# Reading an antibody interface on ribosomal protein uL22

A lone glycine, with no side chain to shield its backbone, sat in a loop beside helices rich in charged residues. Together they formed the site for an antibody Fv designed against bacterial uL22, a protein of the large ribosomal subunit. All structures and binding outcomes here were computer predictions, not measurements.

Target: MESTAHLRHLRMSPRKLSLVAALIRGKPVEAALNILKFTPRAAARPVEKLIKSAVANATDLSKGQVDVDTLYVKTISVDQAATQRRFMPRAMGRATPIQKKSAHVHVVLAEAKK

Starting design: VH: QVQLQESGPGLVKPSETLSLTCTVSGFFIDIHSWHWVRQAPGKGLEWLGVIYPHGRTLYNTPFTSRLTISVDTSKNQFSLKLSSVTAADTAVYYCARRYDGYFGHWGQGTLVTVSS VL: EIVLTQSPDFQSVTPKEKVTITCRASQSVDNYLHWYQQKPDQSPKLLIKHATTLQSGIPSRFSGSGSGTDFTLTINSLEAEDAATYYCQQNYNSPLTFGQGTKLEIK

In silico complex, binder last:
């Protein structure tokens, strides 16, 4: 069985999220959560919550038969969301470009074969 | 390195509420399924119920009206409340963690006696 | 509800003998059946998981067999320390259920 969870339009650099995602790709879920717990980067917090959401979804899909101990991070991908580019209005002056990066994070958890 | 420890009163009067707490160390409490199992003196093991990661519970049929299982993530604890107890509820109560369908980690057990 | 029936309820056994305990399920539980040992005043201890798989740290004199409805726990050469009550448990369906137990004593 597989479960999914998504973060959409997270106001955080896709590069920072990808670095965190790389730490946990392919790992058993409990190991992945331990890595995230002790990772001092801000990007680890939303990824941790995402993994926990996918565990809860796996519990729902399996009607309580699947335990977290049998799950691993099959896929975690970070995609760039649309970058908003705005110029702050200024009277008679030079406009300053403002870039606000955001990302989509998608995770798939799967059961490890016995 | 997982450890579970039951705590609570060992004596409860009939018709009152039995209340127990299981303190968990070495695990993230909100990603596992946590169970209560009891054993009346000289009798076999009886599964009472479970709380899942999403906070839903499932109780064994005889207990659906009397049993409440809850989690306090800030204390890394989960709890049992069994209302309207009688002498038939006298038992050793175990907390346990399910792994891949079996119970690999058990608490030490605590005897609760229901008596006047 | 799946009922697990163990046999025998009680057995007095001489050391070094082979002991066989059976567990019969009221319907198929596939291989979702597990065996526990419980000594007096102790918590149950997992012996066999998924019908046949020996848990780490359990002596090799213990073995499990069967699938579906008929399961067997075997102690190939009984040791004095094996005096205990043994339970089977299924997780094929909720509610989770245990067998009634088999008590082994040493003669």

HC and LC mark the antibody's heavy and light chains, each numbered sequentially; unprefixed residues belong to the target. At the start, CDR-H1 lay against target E30, L33, N34, K37, K52 and V68. CDR-H2 covered the stretch from V55 to G64, and CDR-H3 met the region around D67 and D69. Each step was compared with the working design, the best variant up to that point.

## Step 1: HC D100Q

HC D100Q, in CDR-H3, was predicted to bind worse. The aspartate had rested against target T70 and hydrogen-bonded through its backbone to D67. Glutamine could in principle keep that bond, but the variant could not be placed reliably, leaving the cause open.

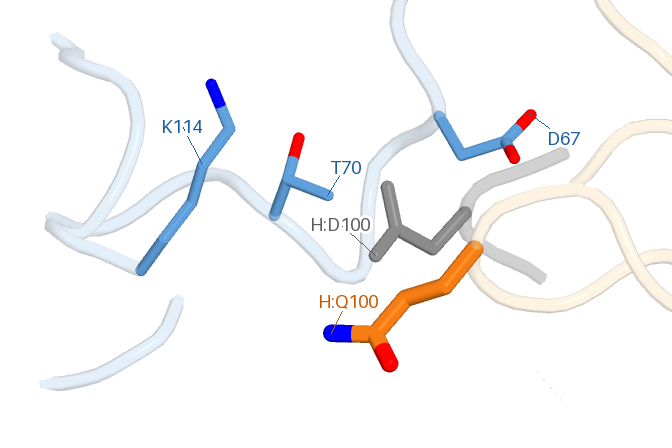
HC D100Q near target D67, T70 and K114, with the old side chain gray, the new one orange and target residues blue. Each close-up shows one of several predicted models, with close polar atoms joined by dashes; a bond that most other predictions lack is treated as absent in the text.

## Step 2: HC H54S and LC N91S

Predicted affinity was lower with HC H54S and LC N91S. The CDR-H2 histidine had touched target A56 and T59 and hydrogen-bonded to D60, while the CDR-L3 asparagine only grazed Q65. Shorter serines may have lacked reach, though their positions were uncertain.

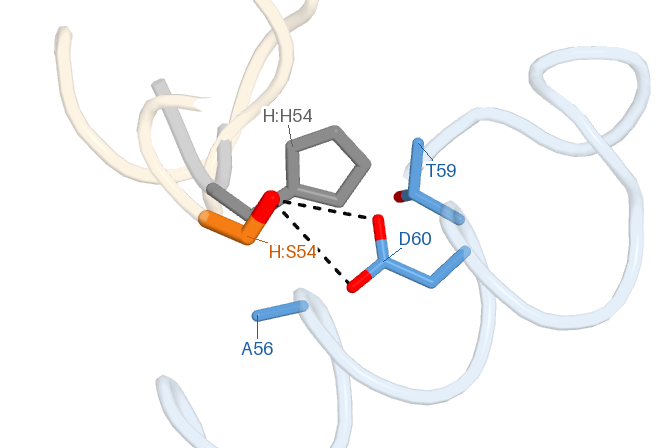
HC H54S beside target A56, T59 and D60.

## Step 3: HC D30G

HC D30G was predicted to be strongly deleterious. This CDR-H1 aspartate had formed a salt bridge with target K52. No dependable pose emerged, but glycine removes the charge and loosens the backbone, and either could have mattered.

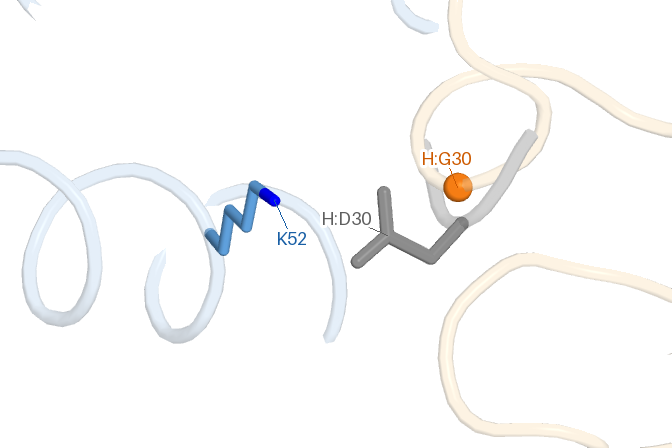
HC D30G, laid onto the earlier design's pose, opposite target K52.

## Step 4: LC N91S

Alone, LC N91S was predicted to bind far worse, a larger drop than it showed alongside HC H54S. The asparagine's faint contact with target Q65 did not explain this, and the variant's placement was unresolved.

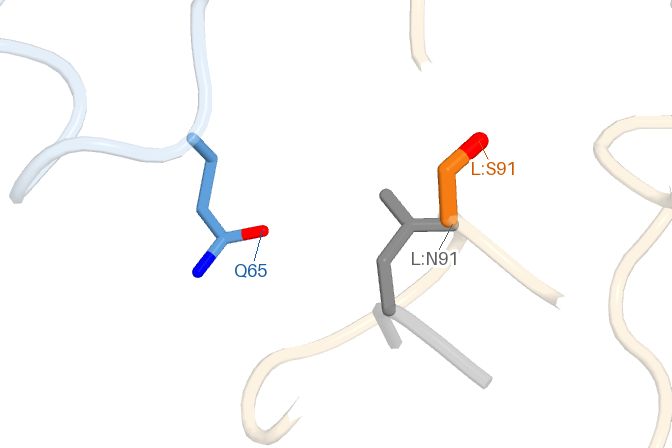
LC N91S next to target Q65.

## Step 5: HC R56Y and HC D100T

Combining HC R56Y with HC D100T was predicted to be very harmful. The CDR-H2 arginine had just brushed target D60, and the aspartate had met D67 and T70. With both charges removed and no trustworthy structure, neither mutation could be singled out.

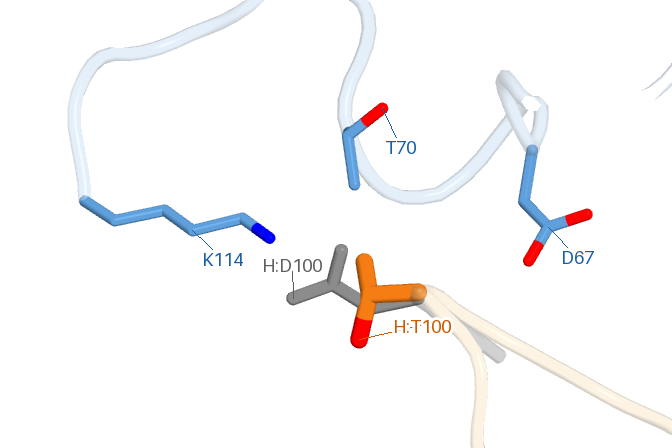
HC D100T, overlaid on the earlier design's pose, with target D67, T70 and K114.

## Step 6: HC Y52R

HC Y52R, in CDR-H2, was predicted to bind better and replaced the start as the working design. Tyrosine had lain against target T59 and G64; arginine kept only G64. Elsewhere, HC F27 gained K37 and F38, while HC P53 and HC H54 lost packing against V55 and D60, respectively. The benefit may have come from this wider shift, or from positive charge near an acidic patch.

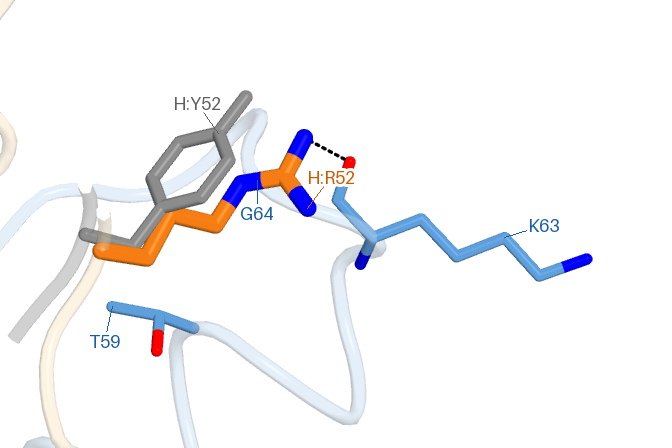
HC Y52R with target T59, K63 and G64.

## Step 7: HC H32M

Predicted affinity was much lower with HC H32M. The CDR-H1 histidine had hydrogen-bonded to target E30 and leaned on V68. Methionine's side chain cannot donate that bond, a plausible cause, although the modelled complex was too uncertain to confirm it.

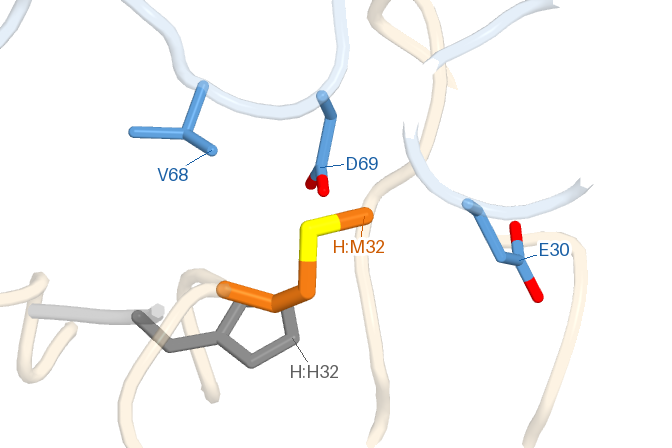
HC H32M near target E30, V68 and D69.

## Step 8: HC I31L and HC R56N

The pair HC I31L and HC R56N was predicted to bind far worse. The CDR-H1 isoleucine had nestled among target L33, K52 and V68, and the arginine by now formed a salt bridge with D60. Altered shape or lost charge could have been responsible; the variant had no clear binding orientation.

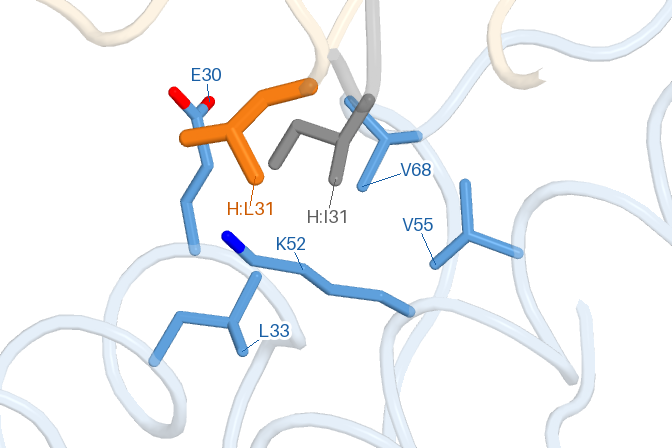
HC I31L, laid onto the earlier design's pose, among target E30, L33, K52, V55 and V68.

## Step 9: HC Y99Q

HC Y99Q, in CDR-H3, was predicted to be beneficial and was kept. Both side chains lay against target D69, and HC F27 lost its contact with F38. A slimmer, flexible amide may have suited the aspartate better than a ring did, but no new contact accounted for the gain.

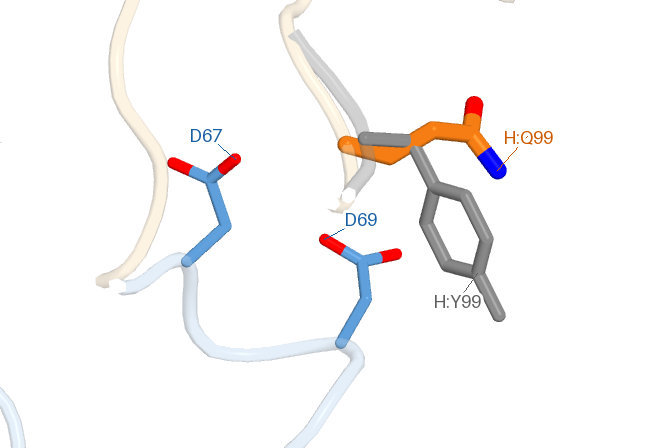
HC Y99Q beside target D67 and D69.

## Step 10: HC R52Y

The reversal HC R52Y was predicted to bind much worse, so arginine stayed. Tyrosine regained target T59 and kept G64, but gave up the hydrogen bond that arginine now made to the K63 backbone. The backbone of LC Y92 also lost its bond to Q65. In this setting, those bonds apparently outweighed the extra packing.

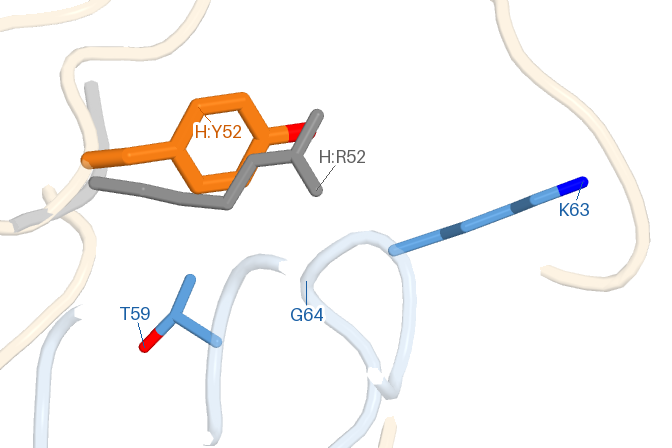
HC R52Y with target T59, K63 and G64.

## Step 11: LC D30S and LC Y32N

Predicted affinity was higher with LC D30S and LC Y32N, and both joined the working design. Neither CDR-L1 position touched the target consistently, before or after. HC F27 regained target F38 and HC R98 settled against D67, suggesting an indirect effect of one or both mutations.

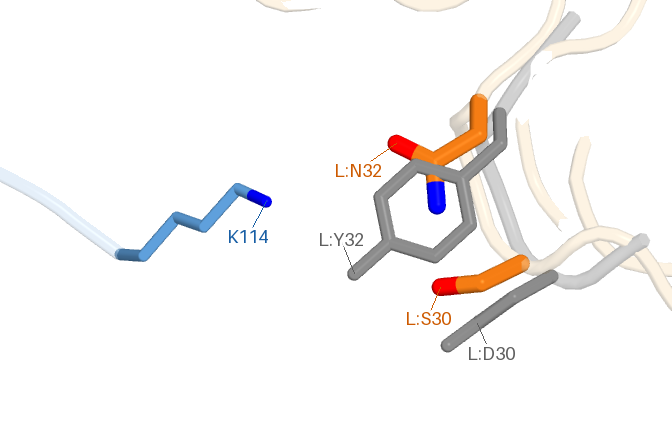
LC Y32N and LC D30S, shown with target K114.

## Step 12: HC F28Q and LC N91H

Together, HC F28Q and LC N91H were predicted to be highly deleterious. The CDR-H1 phenylalanine had covered target L33, N34 and K37, which glutamine merely skimmed, and HC F27 lost K37 and F38. The histidine's backbone hydrogen-bonded to Q65. Lost aromatic packing was a likely cause, though the light-chain position had also been sensitive alone.

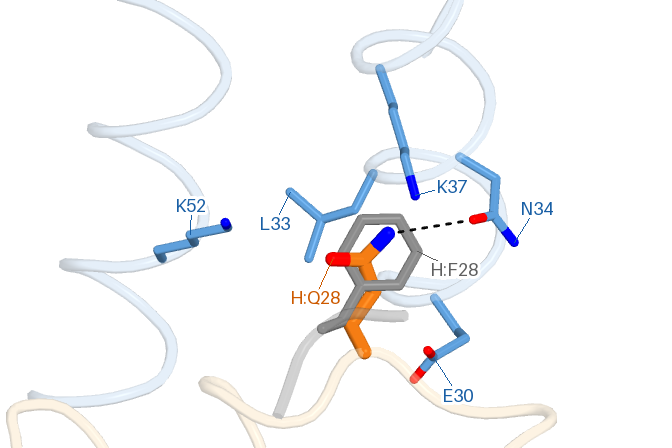
HC F28Q with target E30, L33, N34, K37 and K52.

## Step 13: HC I31L and HC H54S

HC I31L with HC H54S was predicted to bind far worse. Leucine kept isoleucine's partners and added target V55, while serine traded histidine's A56 contact for a hydrogen bond to D60. Salt bridges appeared elsewhere too, but HC F27 lost K37 and F38, and HC R98 lost packing against D67. These mixed changes did not readily explain so large a drop.

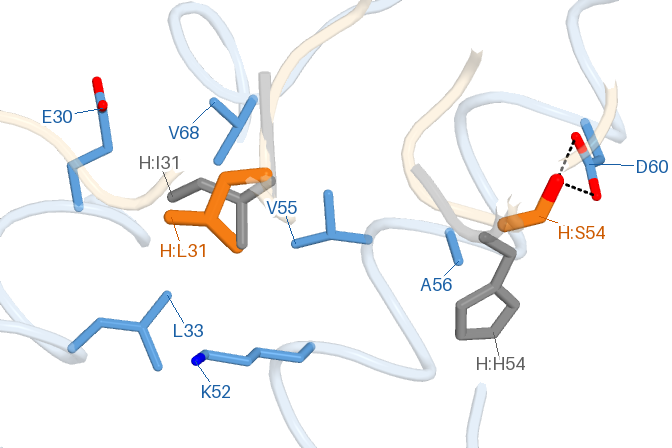
HC I31L and HC H54S amid target L33, K52, V55, A56, D60 and V68.

## Step 14: HC R52Y and HC R98Q

HC R52Y paired with HC R98Q was predicted to be helpful, and both were carried forward. Tyrosine again added target T59 to G64. In CDR-H3, glutamine kept the hydrogen bond to the G64 backbone but gave up arginine's bond to Q65 and salt bridge to D67.

Elsewhere, HC F27 moved from K37 and F38 to E30, HC F28 gained packing and a backbone hydrogen bond with E30, and HC R56 lost its bridge to D60. Since tyrosine had fared badly in step 10, its value seemed to depend on the surrounding sequence.

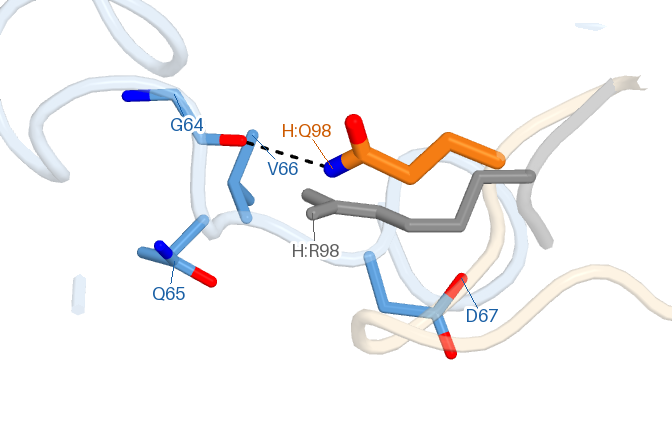
HC R98Q along target G64, Q65, V66 and D67.

## Step 15: HC H32Y and HC P53L

Predicted affinity was far lower with HC H32Y and HC P53L. Histidine had engaged target E30 and V68, and the CDR-H2 proline had sat against T59. Bulkier replacements may have crowded the interface, but there was no reliable pose in which to check.

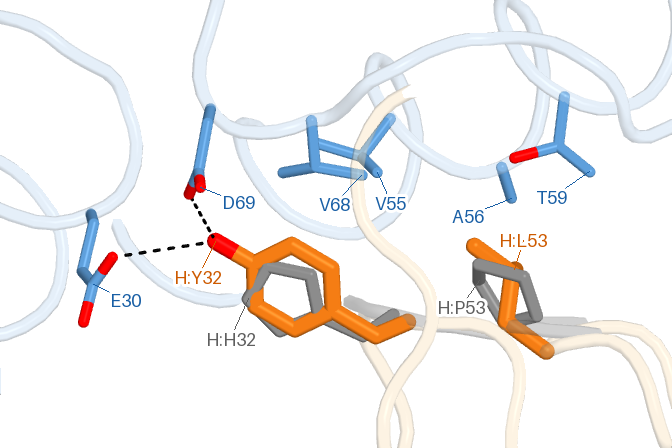
HC H32Y and HC P53L near target E30, V55, A56, T59, V68 and D69.

## Step 16: HC P53A and HC Q98R

HC P53A plus HC Q98R was predicted to be harmful. Alanine only brushed target V55 and T59, where proline had rested on T59. Arginine restored the D67 salt bridge and HC R56 regained D60, yet HC F27 lost E30, HC F28 lost its hydrogen bond to E30, and HC Q99 lost one to D69. The recovered salt bridges apparently did not compensate.

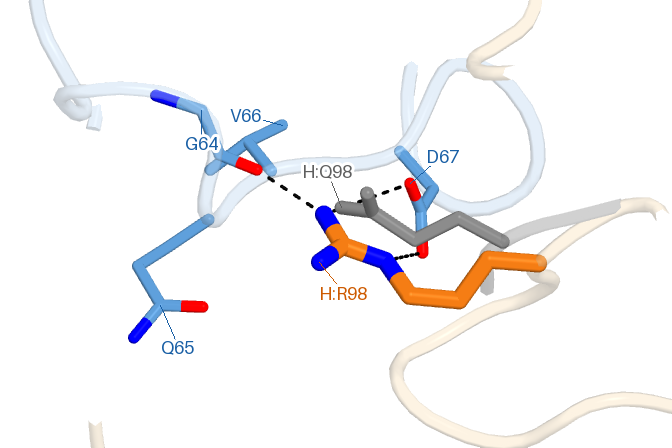
HC Q98R along target G64, Q65, V66 and D67.

## The resulting design

The step 14 variant ranked highest and was predicted to bind far better than the start. It differed by HC R98Q, HC Y99Q, LC D30S and LC Y32N, with HC position 52 back at tyrosine.

Final design: VH: QVQLQESGPGLVKPSETLSLTCTVSGFFIDIHSWHWVRQAPGKGLEWLGVIYPHGRTLYNTPFTSRLTISVDTSKNQFSLKLSSVTAADTAVYYCARQQDGYFGHWGQGTLVTVSS VL: EIVLTQSPDFQSVTPKEKVTITCRASQSVSNNLHWYQQKPDQSPKLLIKHATTLQSGIPSRFSGSGSGTDFTLTINSLEAEDAATYYCQQNYNSPLTFGQGTKLEIK

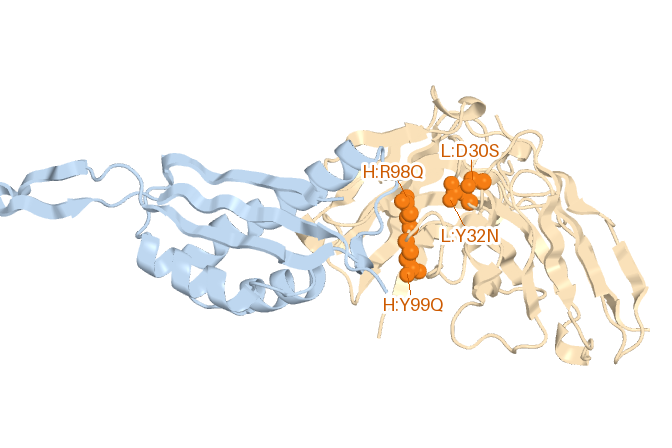
The whole final complex, with the target pale blue, the binder pale orange and side chains that differ from the start as orange spheres.

## What uL22 wanted from a binder

In CDR-H1, the predictions favored hydrophobic packing edged with polar partners. Aromatic HC F27 and HC F28 covered the target helix from E30 to K37, and branched HC I31 fitted against L33, K52 and V55. Acidic HC D30 paired with K52, while HC H32 hydrogen-bonded to E30.

Across the rest of the site, the favored design placed the rings of HC Y52 and HC P53 on target T59, bonded HC H54 to D60, and paired HC R97 with D69. Neutral amides supplied further hydrogen bonds: HC Q98 to the G64 backbone, HC Q99 to D69 and LC N91 to Q65. HC D100 remained despite its like charge beside D67, as neither variant replacing it was predicted to help.

The predictions argued against glycine at HC 30, methionine at HC 32 and serine at LC 91. Less directly, through paired mutations, they disfavored replacing HC F28, HC I31, HC P53 or HC H54. Extra salt bridges did not guarantee higher predicted affinity, and the choice between arginine and tyrosine at HC 52 appeared to depend on context, including the residue at HC 98.